Mutations in a minibinder against an archaeal UspA domain

The target is a UspA domain-containing protein from unclassified Candidatus Bathyarchaeota: MYLDRSVFLRSNILIAIDGSEIGWKALNWAFKFAKSMGSDIVIIHVAPPGFTIKQVVNATCEAPISIVPEPPECVKERILKVLEVLEEARRRAEEVGLKVDFVLRHGDPSREIVKETSKGYSLVIIGHRGFSKHRFGLGSIAEKIVREAQCSVFVVK

The starting binder has 63 residues: MKLSFRFKGFNFEIEGTKEGDKFKFKLKIDNGDGEEEEFEVVSKNLEKAEAFASLLIALYLSQ

Predicted starting complex, target first:
């Protein structure tokens, strides 16, 4: 089988991860695609609504007064989960010798990922679902990305 | 369009459809021991959809 690399134009590959098993499987395929294409990888993770990147960075926060309360325990747990996902992705990239960039967004995953696809990516790679228990076809997040992404979409099922 | 073939011990099923302005290739790859993996490639550009689907097949066979 023969592949003409000129079709890909050496654009970046976007890979969305959420910490699920299918998300990690999709990341492994993203590594294979990137190596074959000579492309760079941008890993996007969309953190749950209800905290900002400032909250993640300020987890050891120097909040000077009672007006900025300590984050609730559930927010701290979410921050730690985000950091664990990003660190695991970084470790996997190192294992395969790839330099990757990270994009952390917050809000609705499908909306944020679709917005990111408008930034000149050749391909976005996603799992067919995240932690959802839907058994038929694509999960709602993946379905919206397939419908609305501004680049080609590769779905790992 | 639907294509089925066997190569190097794997069964490949590839189904191509057009949905609106997008070309979709569904790929099922079965190694004959009951394990089946499924993938989808979607693009507004048919050449890109075909290229990414072909790349998947090449990468799968090189494992």
């Amino acid at each position: 089988m023969y592949l003409d690399r000129s079709v890909f134009l050496r654009s970046n590959i976007l890979i969305a991860i959420d910490g699920s098993e299918i998300g990690w499987k999709a990341l492994n395929w993203a590594f294979k695609f990137a190596k074959s294409m000579g492309s760079d990888i941008v890993i996007i993770h969309v953190a749950p609504p209800g905290f900002t990147i400032k909250q993640v960075v300020n987890a050891t926060c120097e909040a000077p007064i009672s007006i900025v309360p300590e984050p609730p325990e559930c927010v701290k747990e979410r921050i730690l989960k985000v950091l664990e996902v990003l660190e695991e992705a970084r470790r996997r990239a190192e294992e395969v010798g790839l330099k990757v960039d990270f994009v952390l967004r917050h809000g609705d995953p499908s909306r944020e990922i679709v917005k990111e696809t408008s930034k000149g990516y050749s391909l976005v790679i996603i799992g067919h679902r995240g932690f959802s228990k839907h058994r038929f076809g694509l999960g709602s997040i993946a379905e919206k990305i397939v419908r609305e992404a501004q680049c080609s979409v590769f779905v790992v099922k | 369009m639907k294509l089925s073939f066997r190569f190097k011990g794997f069964n490949f099923e590839i189904e191509g459809t057009k949905e609106g302005d997008k070309f979709k290739f569904k790929l099922k790859i079965d190694n004959g021991d009951g394990e089946e993996e499924e993938f989808e490639v979607v693009s507004k550009n048919l050449e890109k959809a075909e290229a990414f689907a072909s790349l998947l097949i090449a990468l799968y066979l090189s494992q």

The site is an exposed strand edge, target Val153 to Lys157, beside a hydrophobic patch formed by target Trp29, Phe33, Met37 and Phe154. The binder's fourth strand pairs with that edge, and its helix covers the patch. All structures and binding effects here are inferred by computation, not observed. Mutations are always in the binder, and each variant is compared with its parent, the best design up to then.

Following Glu38Pro, Val42Glu and Ser43Val, the binder is predicted to bind far more weakly. No reliable complex emerges. In the parent, the backbones of Glu38 and Val42 pair with target Lys157 and Val153, and Ser43 hydrogen-bonds to target Ser152. Proline lacks a backbone NH and valine a hydroxyl, while Glu42 would put charge against target Val146, so any of the three could be responsible.

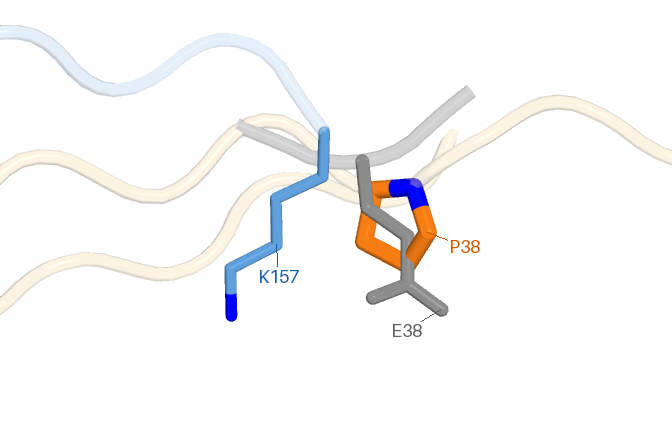
Glu38Pro overlaid on the parent's pose near target Lys157, with the old side chain gray, the new one orange and target residues blue. These views use one predicted model apiece and draw its polar contacts as dashes; only those that persist from model to model count as bonds in the text.

It would seem that Glu40Val with Leu59Ala leaves predicted affinity much lower. The binding mode becomes uncertain. Leu59 rests against target Trp29, Lys32 and Phe33, which alanine is probably too short to cover, though the change at Glu40, the partner of target Val155, may also matter.

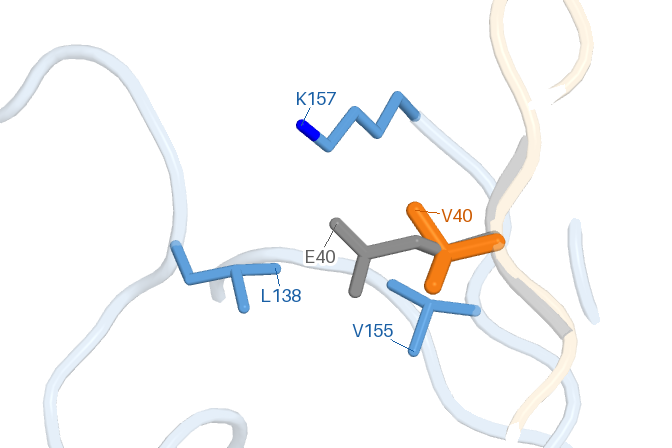
Glu40Val with target Leu138, Val155 and Lys157.

The Glu37Asp, Glu40Asp, Lys44Arg variant is predicted to bind more tightly and becomes the parent. Asp37 preserves the salt bridge to target Lys25. Asp40 stays paired with target Val155 and adds a salt bridge to target Lys157. Arg44 hydrogen-bonds to the backbone of target Ala149, where lysine had no lasting contact. Either new polar link could contribute.

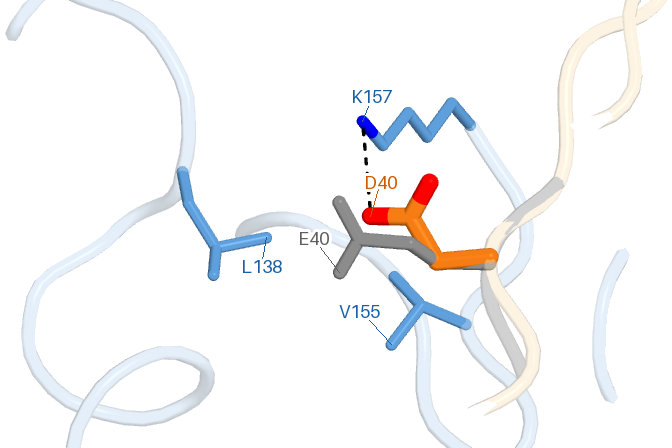
Glu40Asp with target Leu138, Val155 and Lys157.

For Phe39Leu, Val41Lys, Arg44Gln and Tyr60Leu, the predicted binding outlook is strongly negative. The model finds no dependable pose. The variant removes two aromatic rings that lie against target Trp29, places a charge where Val41 meets target Phe154, and gives up the arginine that reaches target Ala149. These costs cannot be separated.

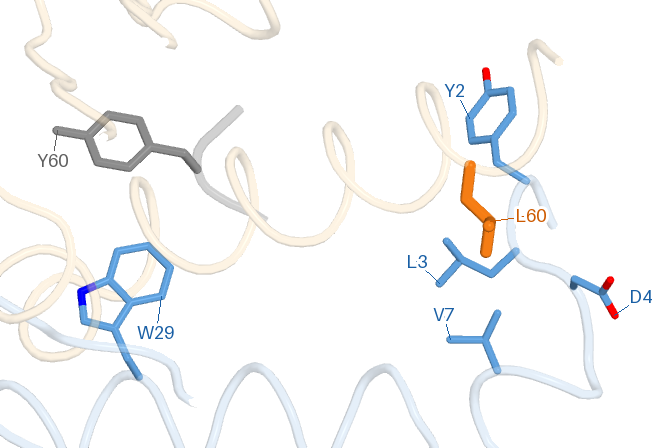
Tyr60Leu overlaid on the parent's pose, with target Val7 and Trp29 among the residues drawn.

Following Val42Ala, Tyr60Gln and Gln63Leu, binding is expected to be far weaker. The binder has no convincing placement. Plausible causes are reduced cover of target Val146 and Trp29 by positions 42 and 60, and the loss of Gln63's hydrogen bond to target Lys32.

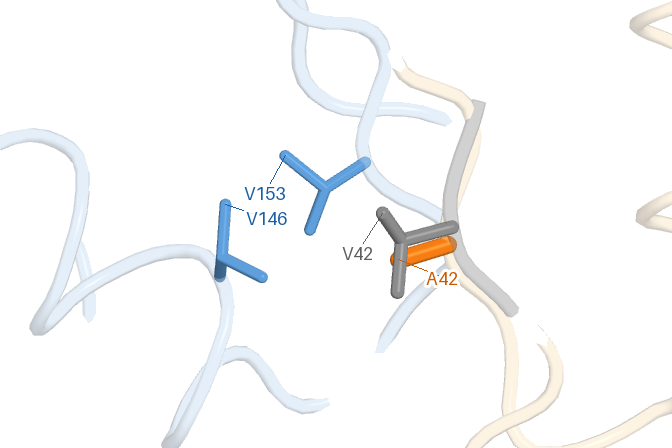
Val42Ala with target Val146 and Val153.

Ala51Glu with Phe52Gln appears to leave computed affinity much lower. The complex cannot be modelled with confidence. In the parent, Ala51 touches target Val7, and Phe52 sits among target Phe8, Phe33, Met37, Leu123 and Ser152. Polar replacements probably suit this largely oily surface poorly.

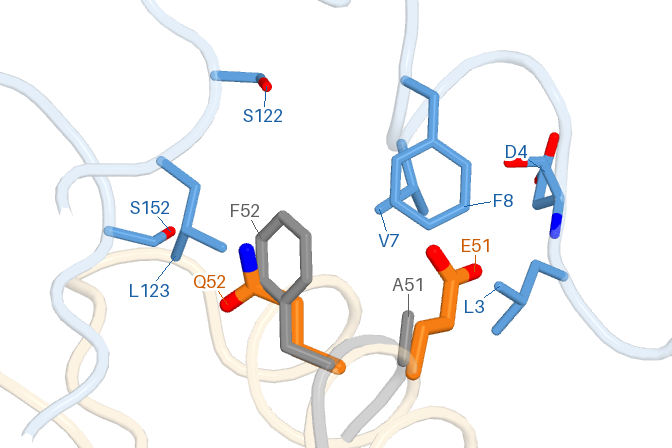
Phe52Gln and Ala51Glu overlaid on the parent's pose near target Val7, Phe8, Leu123 and Ser152.

The Val41Met, Ala53Ser variant is predicted to bind more tightly and is carried forward. Valine reaches only target Phe154, whereas the longer, flexible methionine also meets target Phe33. Fuller packing is the likely explanation, since position 53 has no persistent target contact, but neither mutation is tried alone.

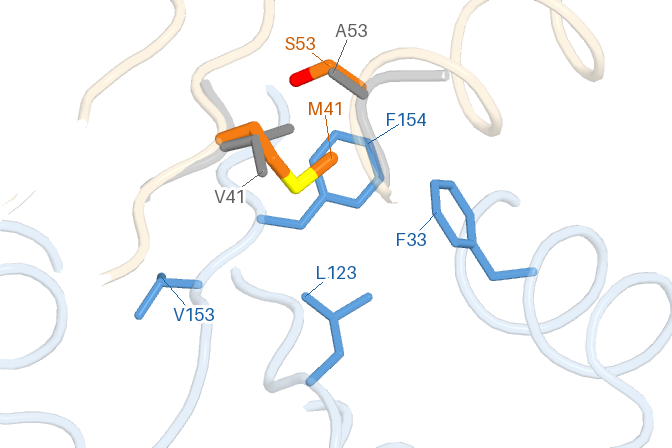
Val41Met and Ala53Ser with target Phe33, Leu123, Val153 and Phe154.

For Lys24Arg with Glu50Ile, the predicted outlook is positive, and both are kept. Neither original residue holds a target contact. Arg24 only grazes target Leu138 and Val146, and Ile50 gains no partner, so the contacts explain little.

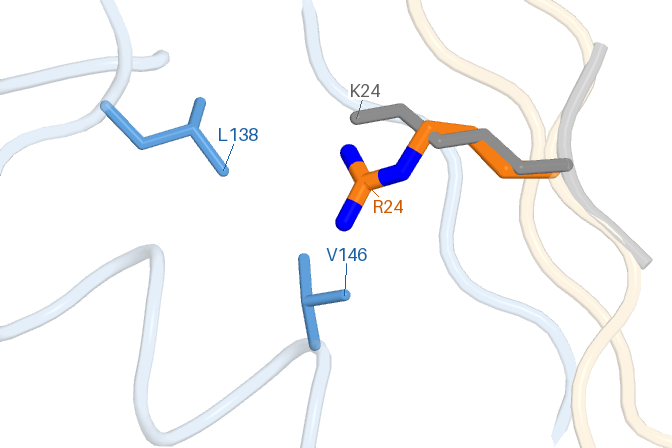
Lys24Arg with target Leu138 and Val146.

Following Val42Asn and Leu55Met, the binder is predicted to bind far more weakly. Yet Met55 retains leucine's contacts with target Phe8, Phe33 and Met37, and Asn42 retains valine's while adding a hydrogen bond to the backbone of target Val153. Arg44 also gains one to the backbone of target Arg147. Burying a polar amide against target Val146 may cost more than these bonds return.

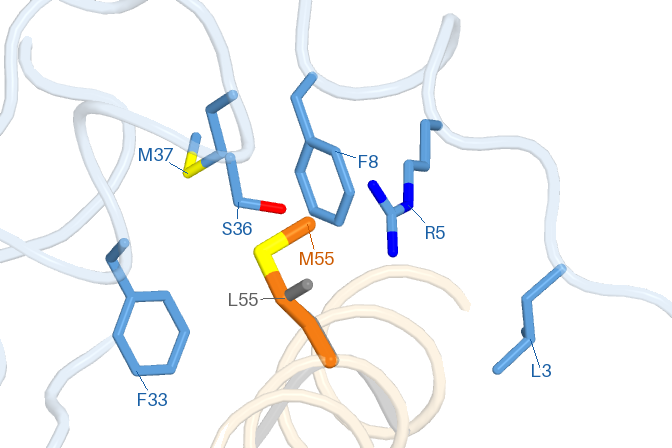
Leu55Met with target Phe8, Phe33, Ser36 and Met37.

It would seem that Asp37Glu with Leu56Met lowers predicted affinity. Position 37 still forms its salt bridge with target Lys25, and position 56 still lies against target Trp29, Phe33 and Phe154. The unchanged contacts leave the decline unexplained.

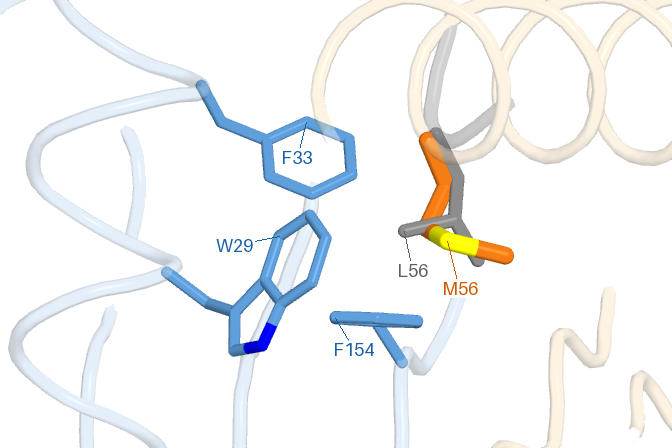
Leu56Met with target Trp29, Phe33 and Phe154.

The Glu38Asn, Val42Leu, Gln63Leu variant is expected to bind less tightly than the parent. Strand pairing survives, and Leu42 adds packing on target Val153. Leu63 lies against target Trp29 and Lys32 but cannot make glutamine's hydrogen bond to the latter, and binder Lys22 stops packing against target Arg147. The added nonpolar contact apparently does not cover the losses.

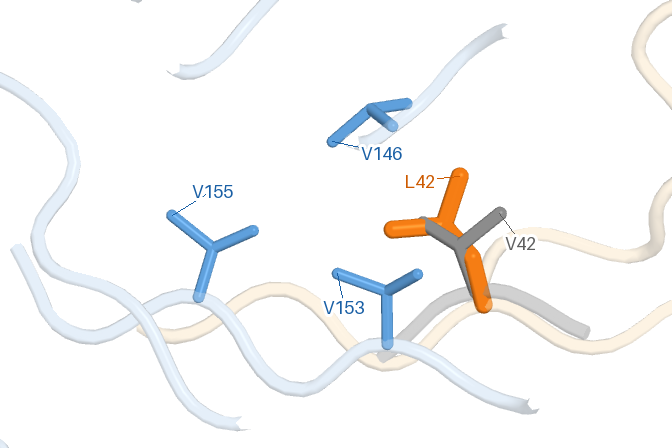
Val42Leu with target Val146, Val153 and Val155.

For Gly9Lys with Ala58Arg, the computed outlook is favorable, and this becomes the parent. Neither position holds a stable target contact before or after, so direct interactions do not account for the gain.

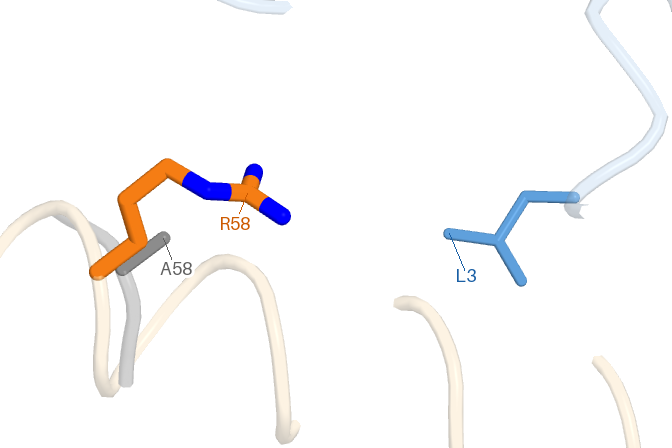
Ala58Arg with target Leu3.

Following Lys22Ser, Arg24Met and Leu55Phe, predicted binding is weaker. Serine loses Lys22's hydrogen bonds to the backbone of target Val146 and Arg147, a helix end whose carbonyls should suit a positive charge. Met24 merely brushes target Val146. Phe55 adds contact with target Ser36, but binder Met41 loses target Phe33, perhaps through crowding.

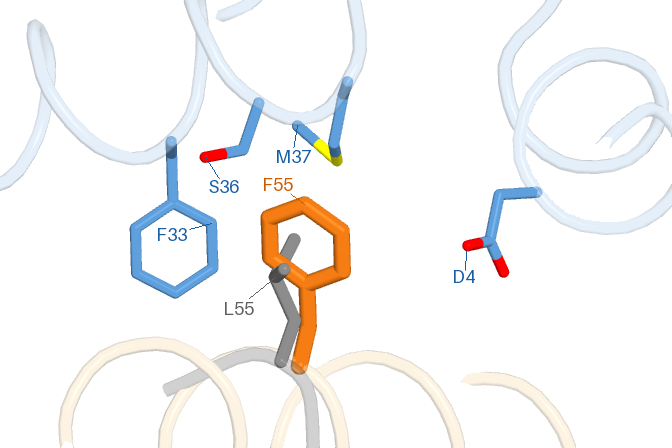
Leu55Phe with target Phe33, Ser36 and Met37.

Met41Arg, Leu56Trp and Gln63Glu appear to leave predicted affinity far lower. No trustworthy pose remains. Met41 and Leu56 both fit against target Phe33 and Phe154, where arginine would probably bury a charge and tryptophan may be too bulky. Glu63 also alters the hydrogen-bond partner of target Lys32.

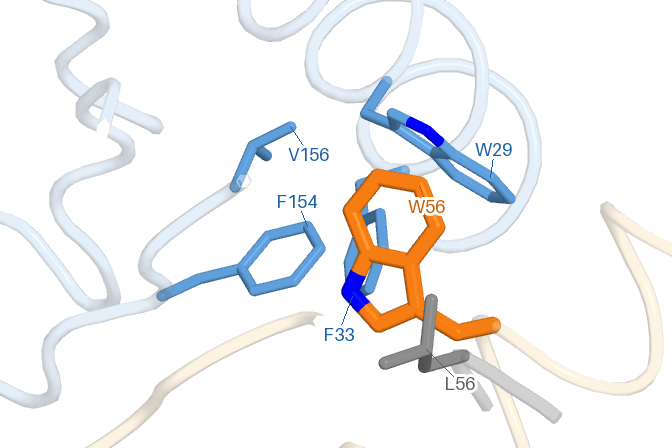
Leu56Trp overlaid on the parent's pose, with target Trp29, Phe33, Phe154 and Val156.

The Arg24Ile, Glu38Gly, Leu55Glu variant is predicted to bind about as tightly as the parent, and is not adopted. Ile24 drops arginine's faint contacts, and Gly38 keeps only the backbone pairing with target Lys157. Glu55 still touches target Phe33 and exchanges packing on target Met37 for a hydrogen bond to target Ser36, suggesting that this position can accommodate polarity. Binder Leu59 gains contact with target Ser36, while Met41 loses target Phe33.

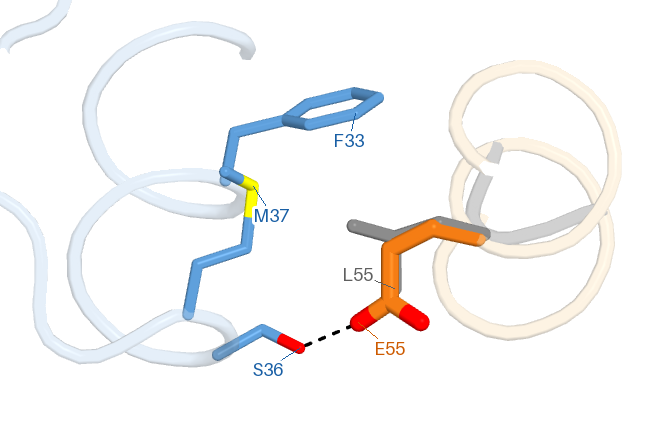
Leu55Glu with target Phe33, Ser36 and Met37.

For Met1Ser, Lys26Asn, Asp30Arg and Ser54Lys, the predicted outlook is positive, and all four are kept. Only Asn26 reaches the target, lightly touching its Lys157. Elsewhere, binder Glu38 gains a salt bridge to that lysine, and Arg58 a hydrogen bond to target Ser36. Removing the positive charge at 26 may ease the approach to target Lys157, though no variant isolates this.

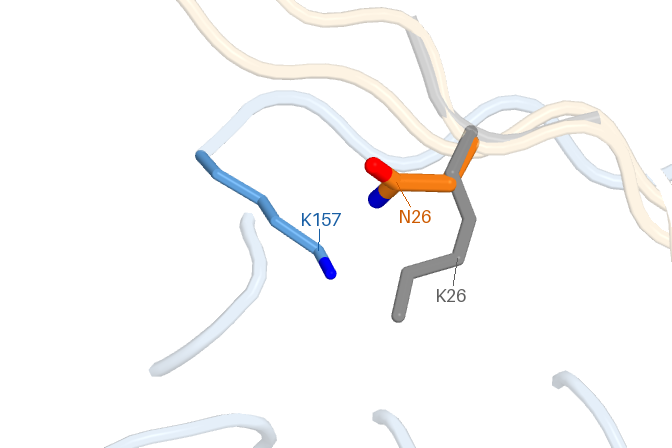
Lys26Asn with target Lys157.

This last variant is the best overall, with a confidently modelled interface and far better predicted binding than the start: SKLSFRFKKFNFEIEGTKEGDKFRFNLKIRNGDGEEDEFDMVSRNLEKAIAFSKLLIRLYLSQ

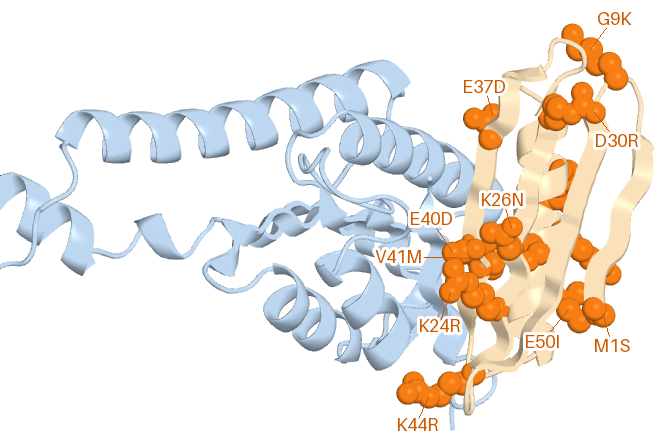
The final complex, with the target pale blue, the binder pale orange and side chains that differ from the start as orange spheres.

The predictions favor a binder that pairs with the target's strand edge through positions 38, 40 and 42, and covers the aromatic patch with Phe39, Met41, Phe52, Leu56, Leu59 and Tyr60. Valine is preferred at 42, where every variant carrying a replacement fares worse. Around this core they favor acids at 37, 38 and 40 facing target Lys25 and Lys157, basic Lys22 and Arg44 reaching the target backbone, and hydrogen bonds from Ser43, Arg58 and Gln63. Position 55 appears more forgiving.

They disfavor proline in the pairing strand, charged or polar groups at 41, 42 and 52, smaller side chains over target Trp29, and extra bulk at 56. Because every variant combines mutations, each single-position preference remains an inference.